Side-chain replacements in a minibinder against a Streptomyces TIGR03086 family protein

The starting design is a 66-residue minibinder that sits against a TIGR03086 family protein from Streptomyces, mainly through its three helices and C-terminal tail.

Target sequence: MANSVSSLIDNAVRATAPVVDGITDEQLGAPTPCTEYDVRALLNHLFHVVTNFQKLAVGERADLASVGEYLDEGDWRSRFREEGERLAAAWGTPGSAEGISPGMGLPQRTLAYMVLGDLLVHGWDLARATGQEYTPDATTVEEVAPEVEKIAPMGRNAGVYAEAVPVPAGATRFERLLGDTGRDVRWSPS

Starting binder sequence: QKKVIIFITSNGKEVELDEDEAEEMFEEIVDAFGITDEEVEEIEKQFPSPFEYVIPLLLLLQLLIQ

Folding the sequences together gives this model.
Amino acid sequence: MANSVSSLIDNAVRATAPVVDGITDEQLGAPTPCTEYDVRALLNHLFHVVTNFQKLAVGERADLASVGEYLDEGDWRSRFREEGERLAAAWGTPGSAEGISPGMGLPQRTLAYMVLGDLLVHGWDLARATGQEYTPDATTVEEVAPEVEKIAPMGRNAGVYAEAVPVPAGATRFERLLGDTGRDVRWSPS
Amino acid sequence: QKKVIIFITSNGKEVELDEDEAEEMFEEIVDAFGITDEEVEEIEKQFPSPFEYVIPLLLLLQLLIQ
Repeated sequence: MANSVSSLIDNAVRATAPVVDGITDEQLGAPTPCTEYDVRALLNHLFHVVTNFQKLAVGERADLASVGEYLDEGDWRSRFREEGERLAAAWGTPGSAEGISPGMGLPQRTLAYMVLGDLLVHGWDLARATGQEYTPDATTVEEVAPEVEKIAPMGRNAGVYAEAVPVPAGATRFERLLGDTGRDVRWSPS
Repeated sequence: QKKVIIFITSNGKEVELDEDEAEEMFEEIVDAFGITDEEVEEIEKQFPSPFEYVIPLLLLLQLLIQ
């Protein structure tokens, strides 16, 4: 039985939410593998994606341009997990992976793979920045990585992504995805 | 006579596209994601100009993964 996009998203959230939960306040200013983002900025970015892709799942308009502030109040660590659960549920809505997005002009299934890529790759970015382990589900990676690898060259050709980074011999499937999305798998915060 | 758009990235770079370049980008999307002819017809009904559908893609690309 093929994995639904909802189950793939649930798996990606289960890998990434514990990383978010483990970030200390003292680490919010630390660098990440994303040269444009410290930990706080990357968290805000990922929150924005997770929140807006719930809307895209049900054909609603998303605000992709104005990344908000998600860490101001309350237990944002618990809130990230809750938003991730809502994301998986939203993409479990019958018909959510079918048709063309009215606001984006892309297949709904393509949008699902885009948010999956963001969860997996930024889950790693956050984990490396904060000294945590990150081990996403291997089956999820095998299903998601080929689709994300279609996206990465488009971003490079448009001038918005960094160049692909070579990976060591014997690299895992996930490490090859990280390299294709411009990450050095040996990156460290210092 | 020839229209262009200028997309400004989050770090201030300018990406200029004319209509031919926007059409090329759309064709790449169609090929990469296996968008069917029926789906292309639906997209063109909703987005009558190549400029109208490449802007959301550029925003998505800028938002995601980088």

The binder's third helix and tail lie across a largely nonpolar surface that includes target V49, F53, M104 and M114, and the tail backbone forms hydrogen bonds with target D118, Y161 and R183. The first helix meets the target around K150 and M154, and the second meets the target loop around I100. All structures and outcomes described here are computed predictions, with no experimental test behind them.

1. The first variant changes L to E at position 60, in the binder's third helix, where the leucine rests against target F53, L64 and M104. Once this variant is adopted, the binder is predicted to bind more loosely, so the starting design remains the current lead. The glutamate reaches target M114 but loses F53, and two hydrogen bonds from the tail backbone disappear. Placing a charge among nonpolar side chains is probably costly.

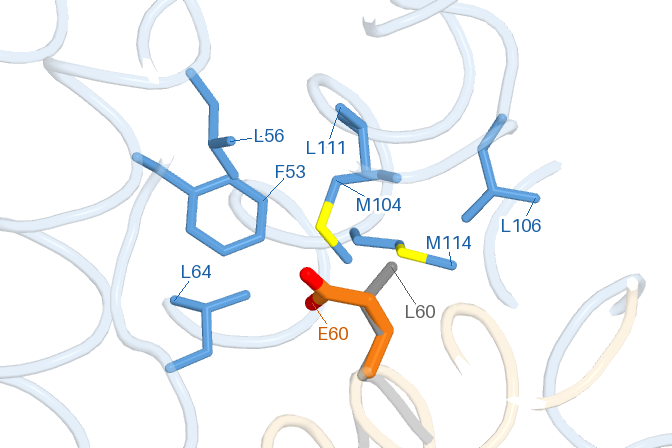
L to E at binder position 60, with the old side chain gray, the new one orange, and target residues including F53, L64, M104 and M114 blue. The close-ups each come from a single predicted structure, whose polar contacts are dashed; the text counts only contacts that most of the models share.

2. F to W at position 33 alters a first-helix residue that contacts target T110, K150, I151 and M154. Once it is introduced, the modelled interaction persists essentially unaltered, and the current lead stays. Tryptophan keeps the same neighbors and adds a backbone hydrogen bond to target R109. The site appears to have room for a larger ring without rewarding it.

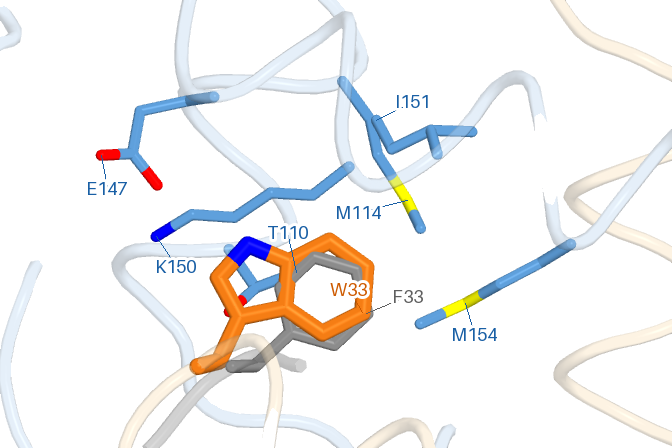
F to W at binder position 33, beside target T110, K150, I151 and M154.

3. Q to D at position 62 replaces a third-helix glutamine that only grazes target V160. Compared with the current lead, it produces tighter predicted binding, and this variant becomes the lead. The aspartate is just as marginal to V160, while binder L60 gains a contact with target M114. A small shift in the seating of the helix may contribute, but the aspartate's own contacts do not explain the gain.

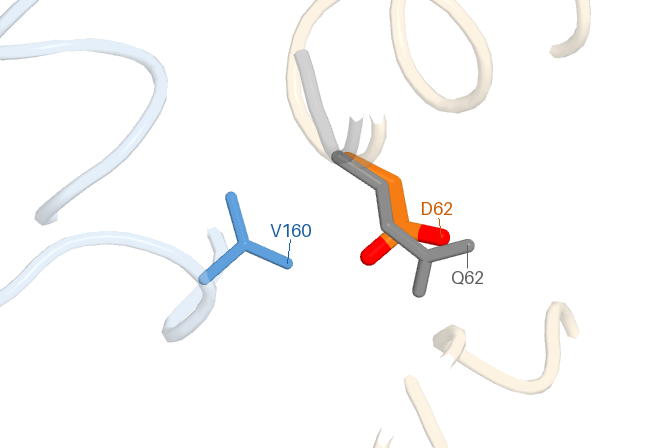
Q to D at binder position 62, near target V160.

4. D to A at position 62 removes the new carboxylate from its place at the fringe of target V160. With this variant, the binder is expected to hold the target more loosely, and D62 is retained. Alanine makes no lasting contact, binder K13 loses a hydrogen bond to the backbone of target G159, and binder Q46 picks up target P102. Since aspartate outperforms both glutamine and alanine, its charge or its influence on local conformation may matter.

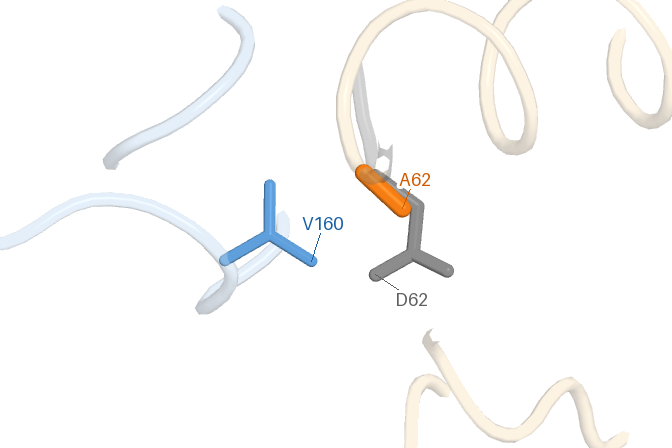
D to A at binder position 62, near target V160.

5. F to L at position 33 takes away the ring that lies against target T110, K150, I151 and M154. Once it is introduced, the computed interaction is about as strong as before, and the lead keeps F33. Leucine retains only M154, and the backbone hydrogen bonds to target R109 and K150 are lost. Taken with the tryptophan result, this suggests that the extent of contact here matters little among these nonpolar side chains.

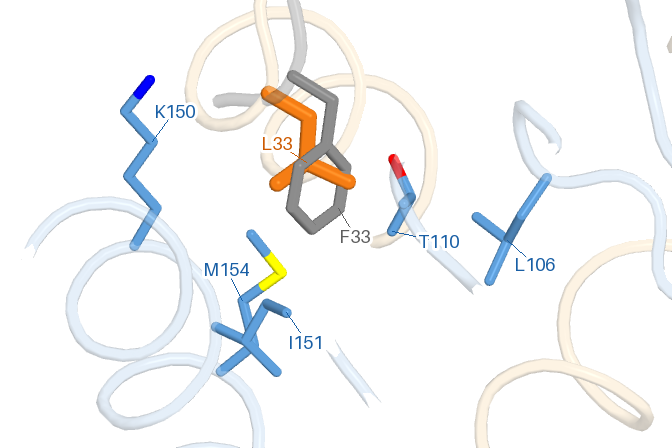
F to L at binder position 33, with target L106, T110, K150, I151 and M154.

6. Q to N at position 66 shortens the binder's terminal residue, which leans on target Y161. Against the current lead, it produces roughly equivalent predicted binding and is not carried forward. Asparagine still meets Y161, so the shorter amide seems to serve equally well. New contacts from binder Y53 to target G105 and from binder I65 to target G117 bring no evident benefit.

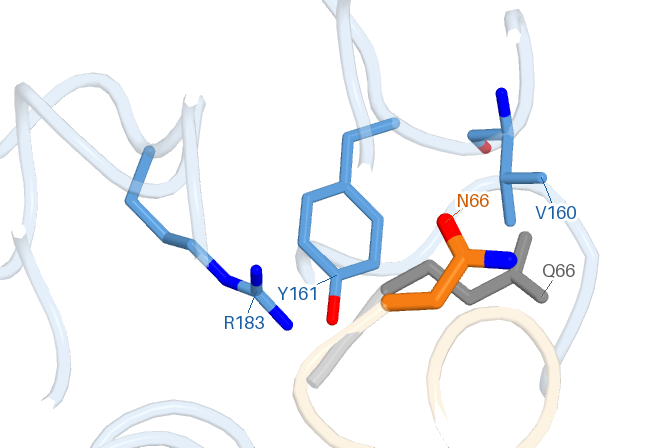
Q to N at binder position 66, with target V160, Y161 and R183.

7. E to N at position 28 removes a charge from the first helix, at a site in only faint contact with target M154. The resulting binder is predicted to bind much as before, leaving the lead unchanged. Asparagine is similarly peripheral, and probably neither side chain contributes much to the interface.

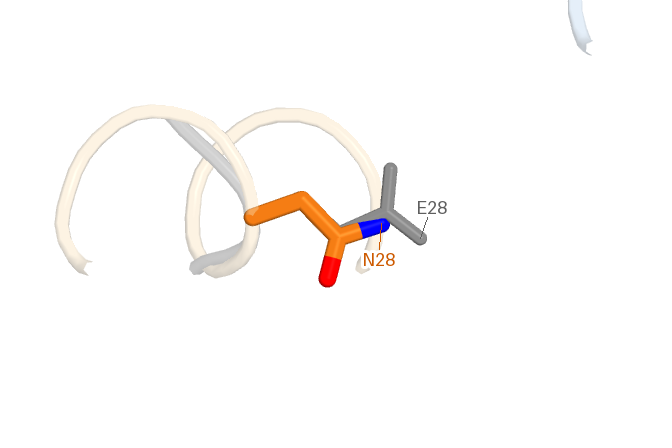
E to N at binder position 28, with no target residue close enough to show.

8. L to Q at position 60 puts a neutral amide where the lead's leucine contacts target F53, L64, M104 and M114. Once it is introduced, the predicted interaction weakens sharply, and L60 stays. Glutamine keeps the methionines but loses target F53 and L64. Both glutamine and glutamate give up F53, which suggests that polarity and lost nonpolar packing are a problem here even without a charge.

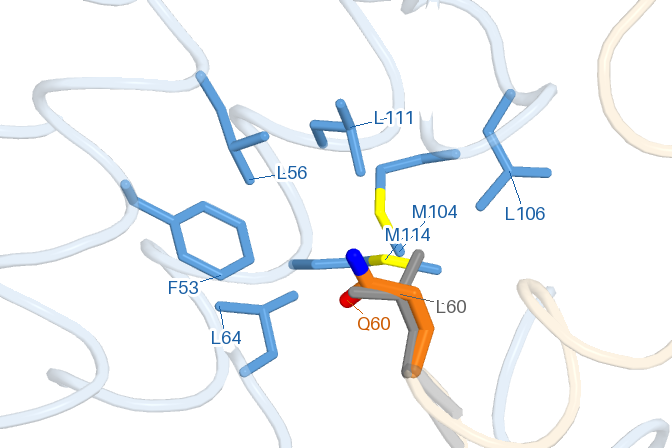
L to Q at binder position 60, among target F53, L64, M104 and M114.

9. K to L at position 13, in the second strand, replaces a lysine that lies against target G159 and hydrogen-bonds to its backbone. Compared with the current lead, it gives about the same computed binding, and K13 remains. Leucine cannot make that bond and merely brushes G159. The bond therefore seems dispensable, and its loss is unlikely by itself to explain the alanine result at position 62.

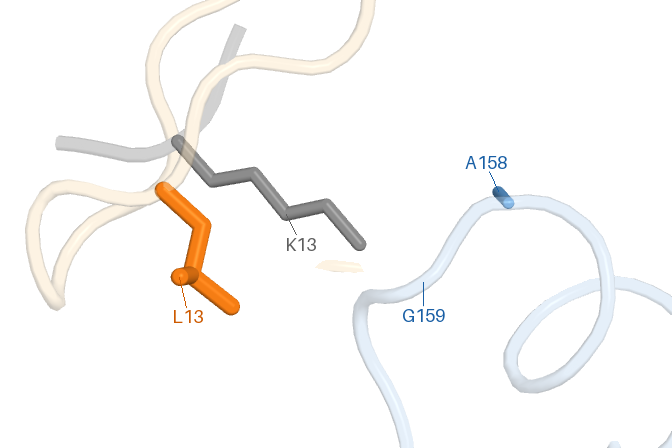
K to L at binder position 13, beside target A158 and G159.

10. G to R at position 34 adds a long, positive side chain to the loop after the first helix, where glycine makes slight contact with target R109. With this variant, the binder is expected to bind about as before, and the lead is unchanged. The arginine comes near the like charge of target K150. Its flexibility and the surrounding water may soften any repulsion.

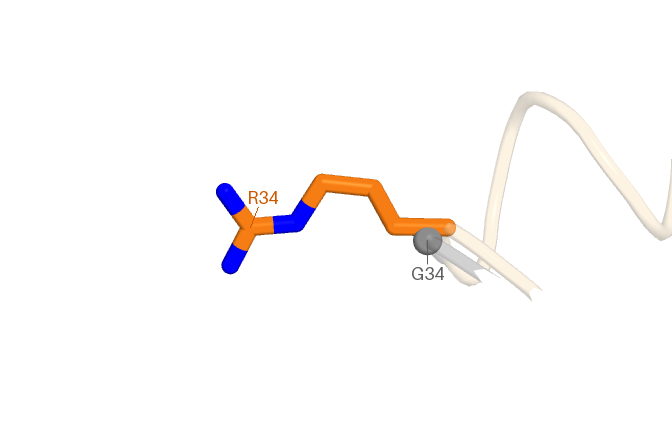
G to R at binder position 34, with no target residue near enough to be drawn.

11. E to P at position 42 changes a second-helix residue that rests on target I100. Once proline is introduced, the modelled interaction weakens, so E42 is kept. Proline has no consistent contact with the target, although binder Q46 gains a hydrogen bond to the backbone of target P102. Besides giving up I100, proline lacks the backbone amide hydrogen used in helical bonding and may distort this helix.

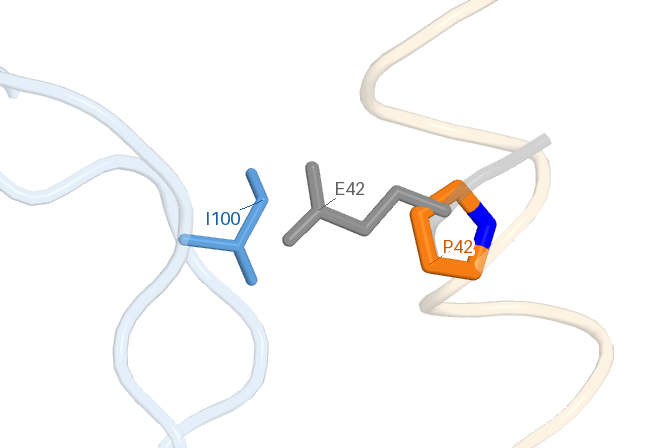
E to P at binder position 42, near target I100.

12. L to F at position 60 places an aromatic ring where leucine meets target F53, L64, M104 and M114. Relative to the current lead, it produces looser predicted binding and is set aside. The ring loses target L64 and newly reaches L106, L111 and I151, while binder F33 and L61 both lose target M154. The extra bulk probably displaces neighboring parts of the interface, so a wider reach need not mean a better fit.

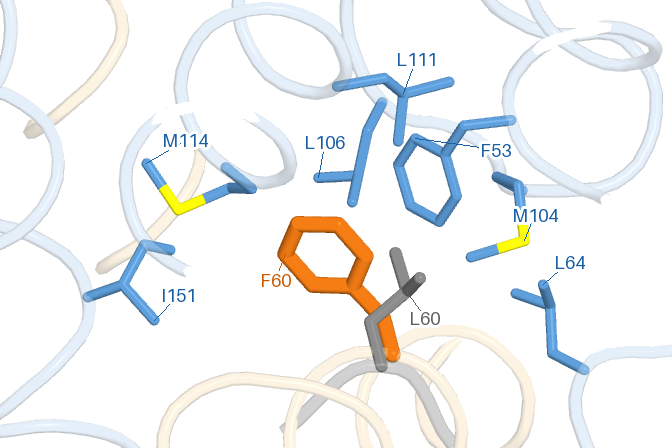
L to F at binder position 60, among target F53, M104, L106, L111, M114 and I151.

13. L to N at position 64 alters the binder's tail, where leucine contacts target V49, F53, M114 and D118 and its backbone bonds to Y161. Once this variant is adopted, the binder is predicted to bind far more loosely, and the lead keeps its leucine. Asparagine adds hydrogen bonds to target D118 and the M114 backbone but loses V49 and F53, and binder K13, L61 and Q66 also lose interactions. The new bonds apparently cannot repay the loss of nonpolar packing and the cost of taking an amide out of water.

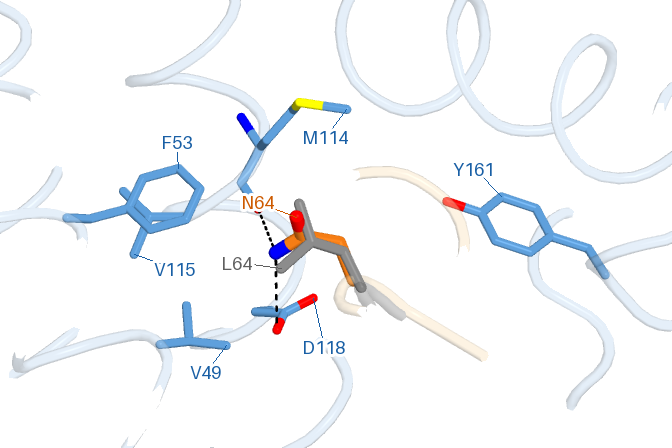
L to N at binder position 64, with target V49, F53, M114, D118 and Y161.

14. E to R at position 23 reverses the charge of a first-helix residue that has no regular partner on the target. Once it is introduced, the computed interaction remains much the same, as does the choice of lead. Arginine finds no partner either, which probably explains the indifference to charge.

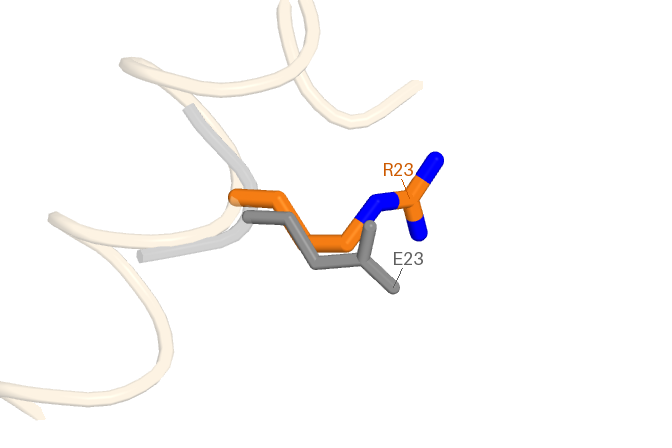
E to R at binder position 23, with no target residue within drawing range.

15. L to N at position 58 replaces a third-helix leucine that only skims target A158. Compared with the current lead, it produces looser modelled binding, and L58 stays. Asparagine skims A158 in the same way, so the contacts offer no explanation. Leucine may support the binder's own fold, and asparagine is generally less favorable in a helix.

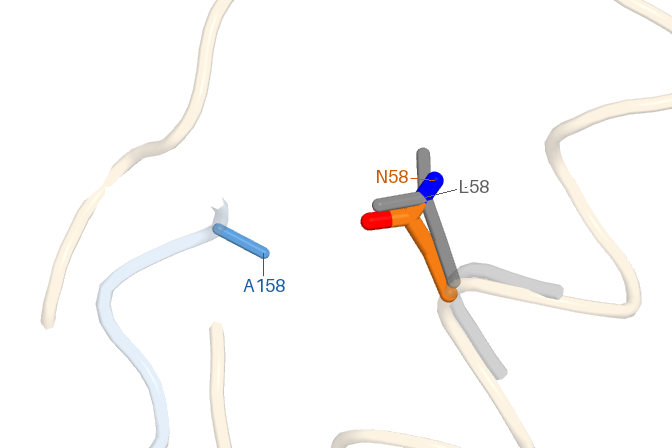
L to N at binder position 58, near target A158.

16. I to A at position 29 trims a first-helix side chain that lies against target M154. With this variant, the binder is predicted to bind more tightly, and it becomes the current lead. Alanine still contacts M154, while binder A32 loses its backbone hydrogen bond to target K150 and binder L61 loses its packing against target Y161. These losses do not account for the gain, though a smaller, helix-favoring residue may let the first helix settle more comfortably.

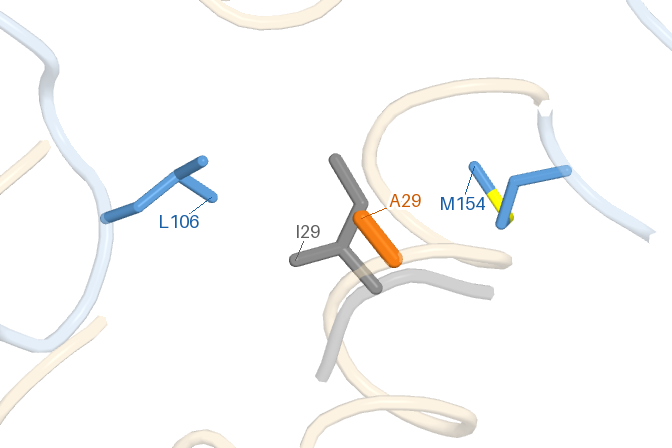
I to A at binder position 29, with target L106 and M154.

The best design overall carries Q to D at position 62 and I to A at position 29. Its predicted binding is far better than that of the starting design, and its interface is modelled with confidence.

Final binder sequence: QKKVIIFITSNGKEVELDEDEAEEMFEEAVDAFGITDEEVEEIEKQFPSPFEYVIPLLLLLDLLIQ

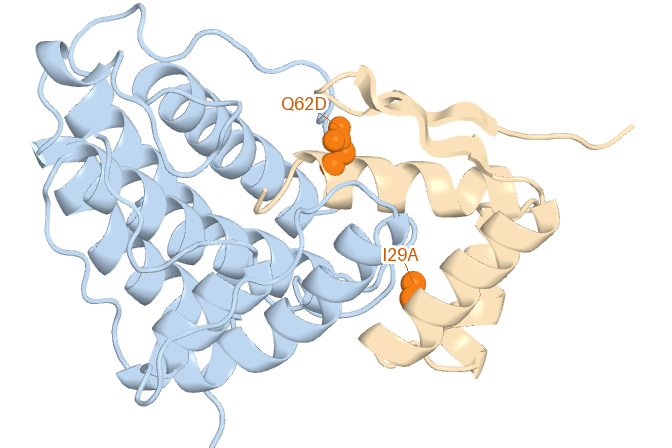
The final complex, with the target pale blue, the binder pale orange, and the changed binder side chains A29 and D62 as orange spheres.

The predictions favor an interface carried by binder L60 and L64, whose aliphatic side chains fit the nonpolar surface around target F53 and M114, alongside tail backbone hydrogen bonds to target D118, Y161 and R183. In the binder, they also prefer a small alanine at 29 against target M154, and aspartate at 62 and leucine at 58 despite little direct contact. Position 33 accepts nonpolar side chains of several sizes, and the replacements tried at 13, 23, 28, 34 and 66 make little difference. The predictions argue against polar side chains at 60 or 64, an aromatic ring at 60, asparagine at 58 and proline at 42.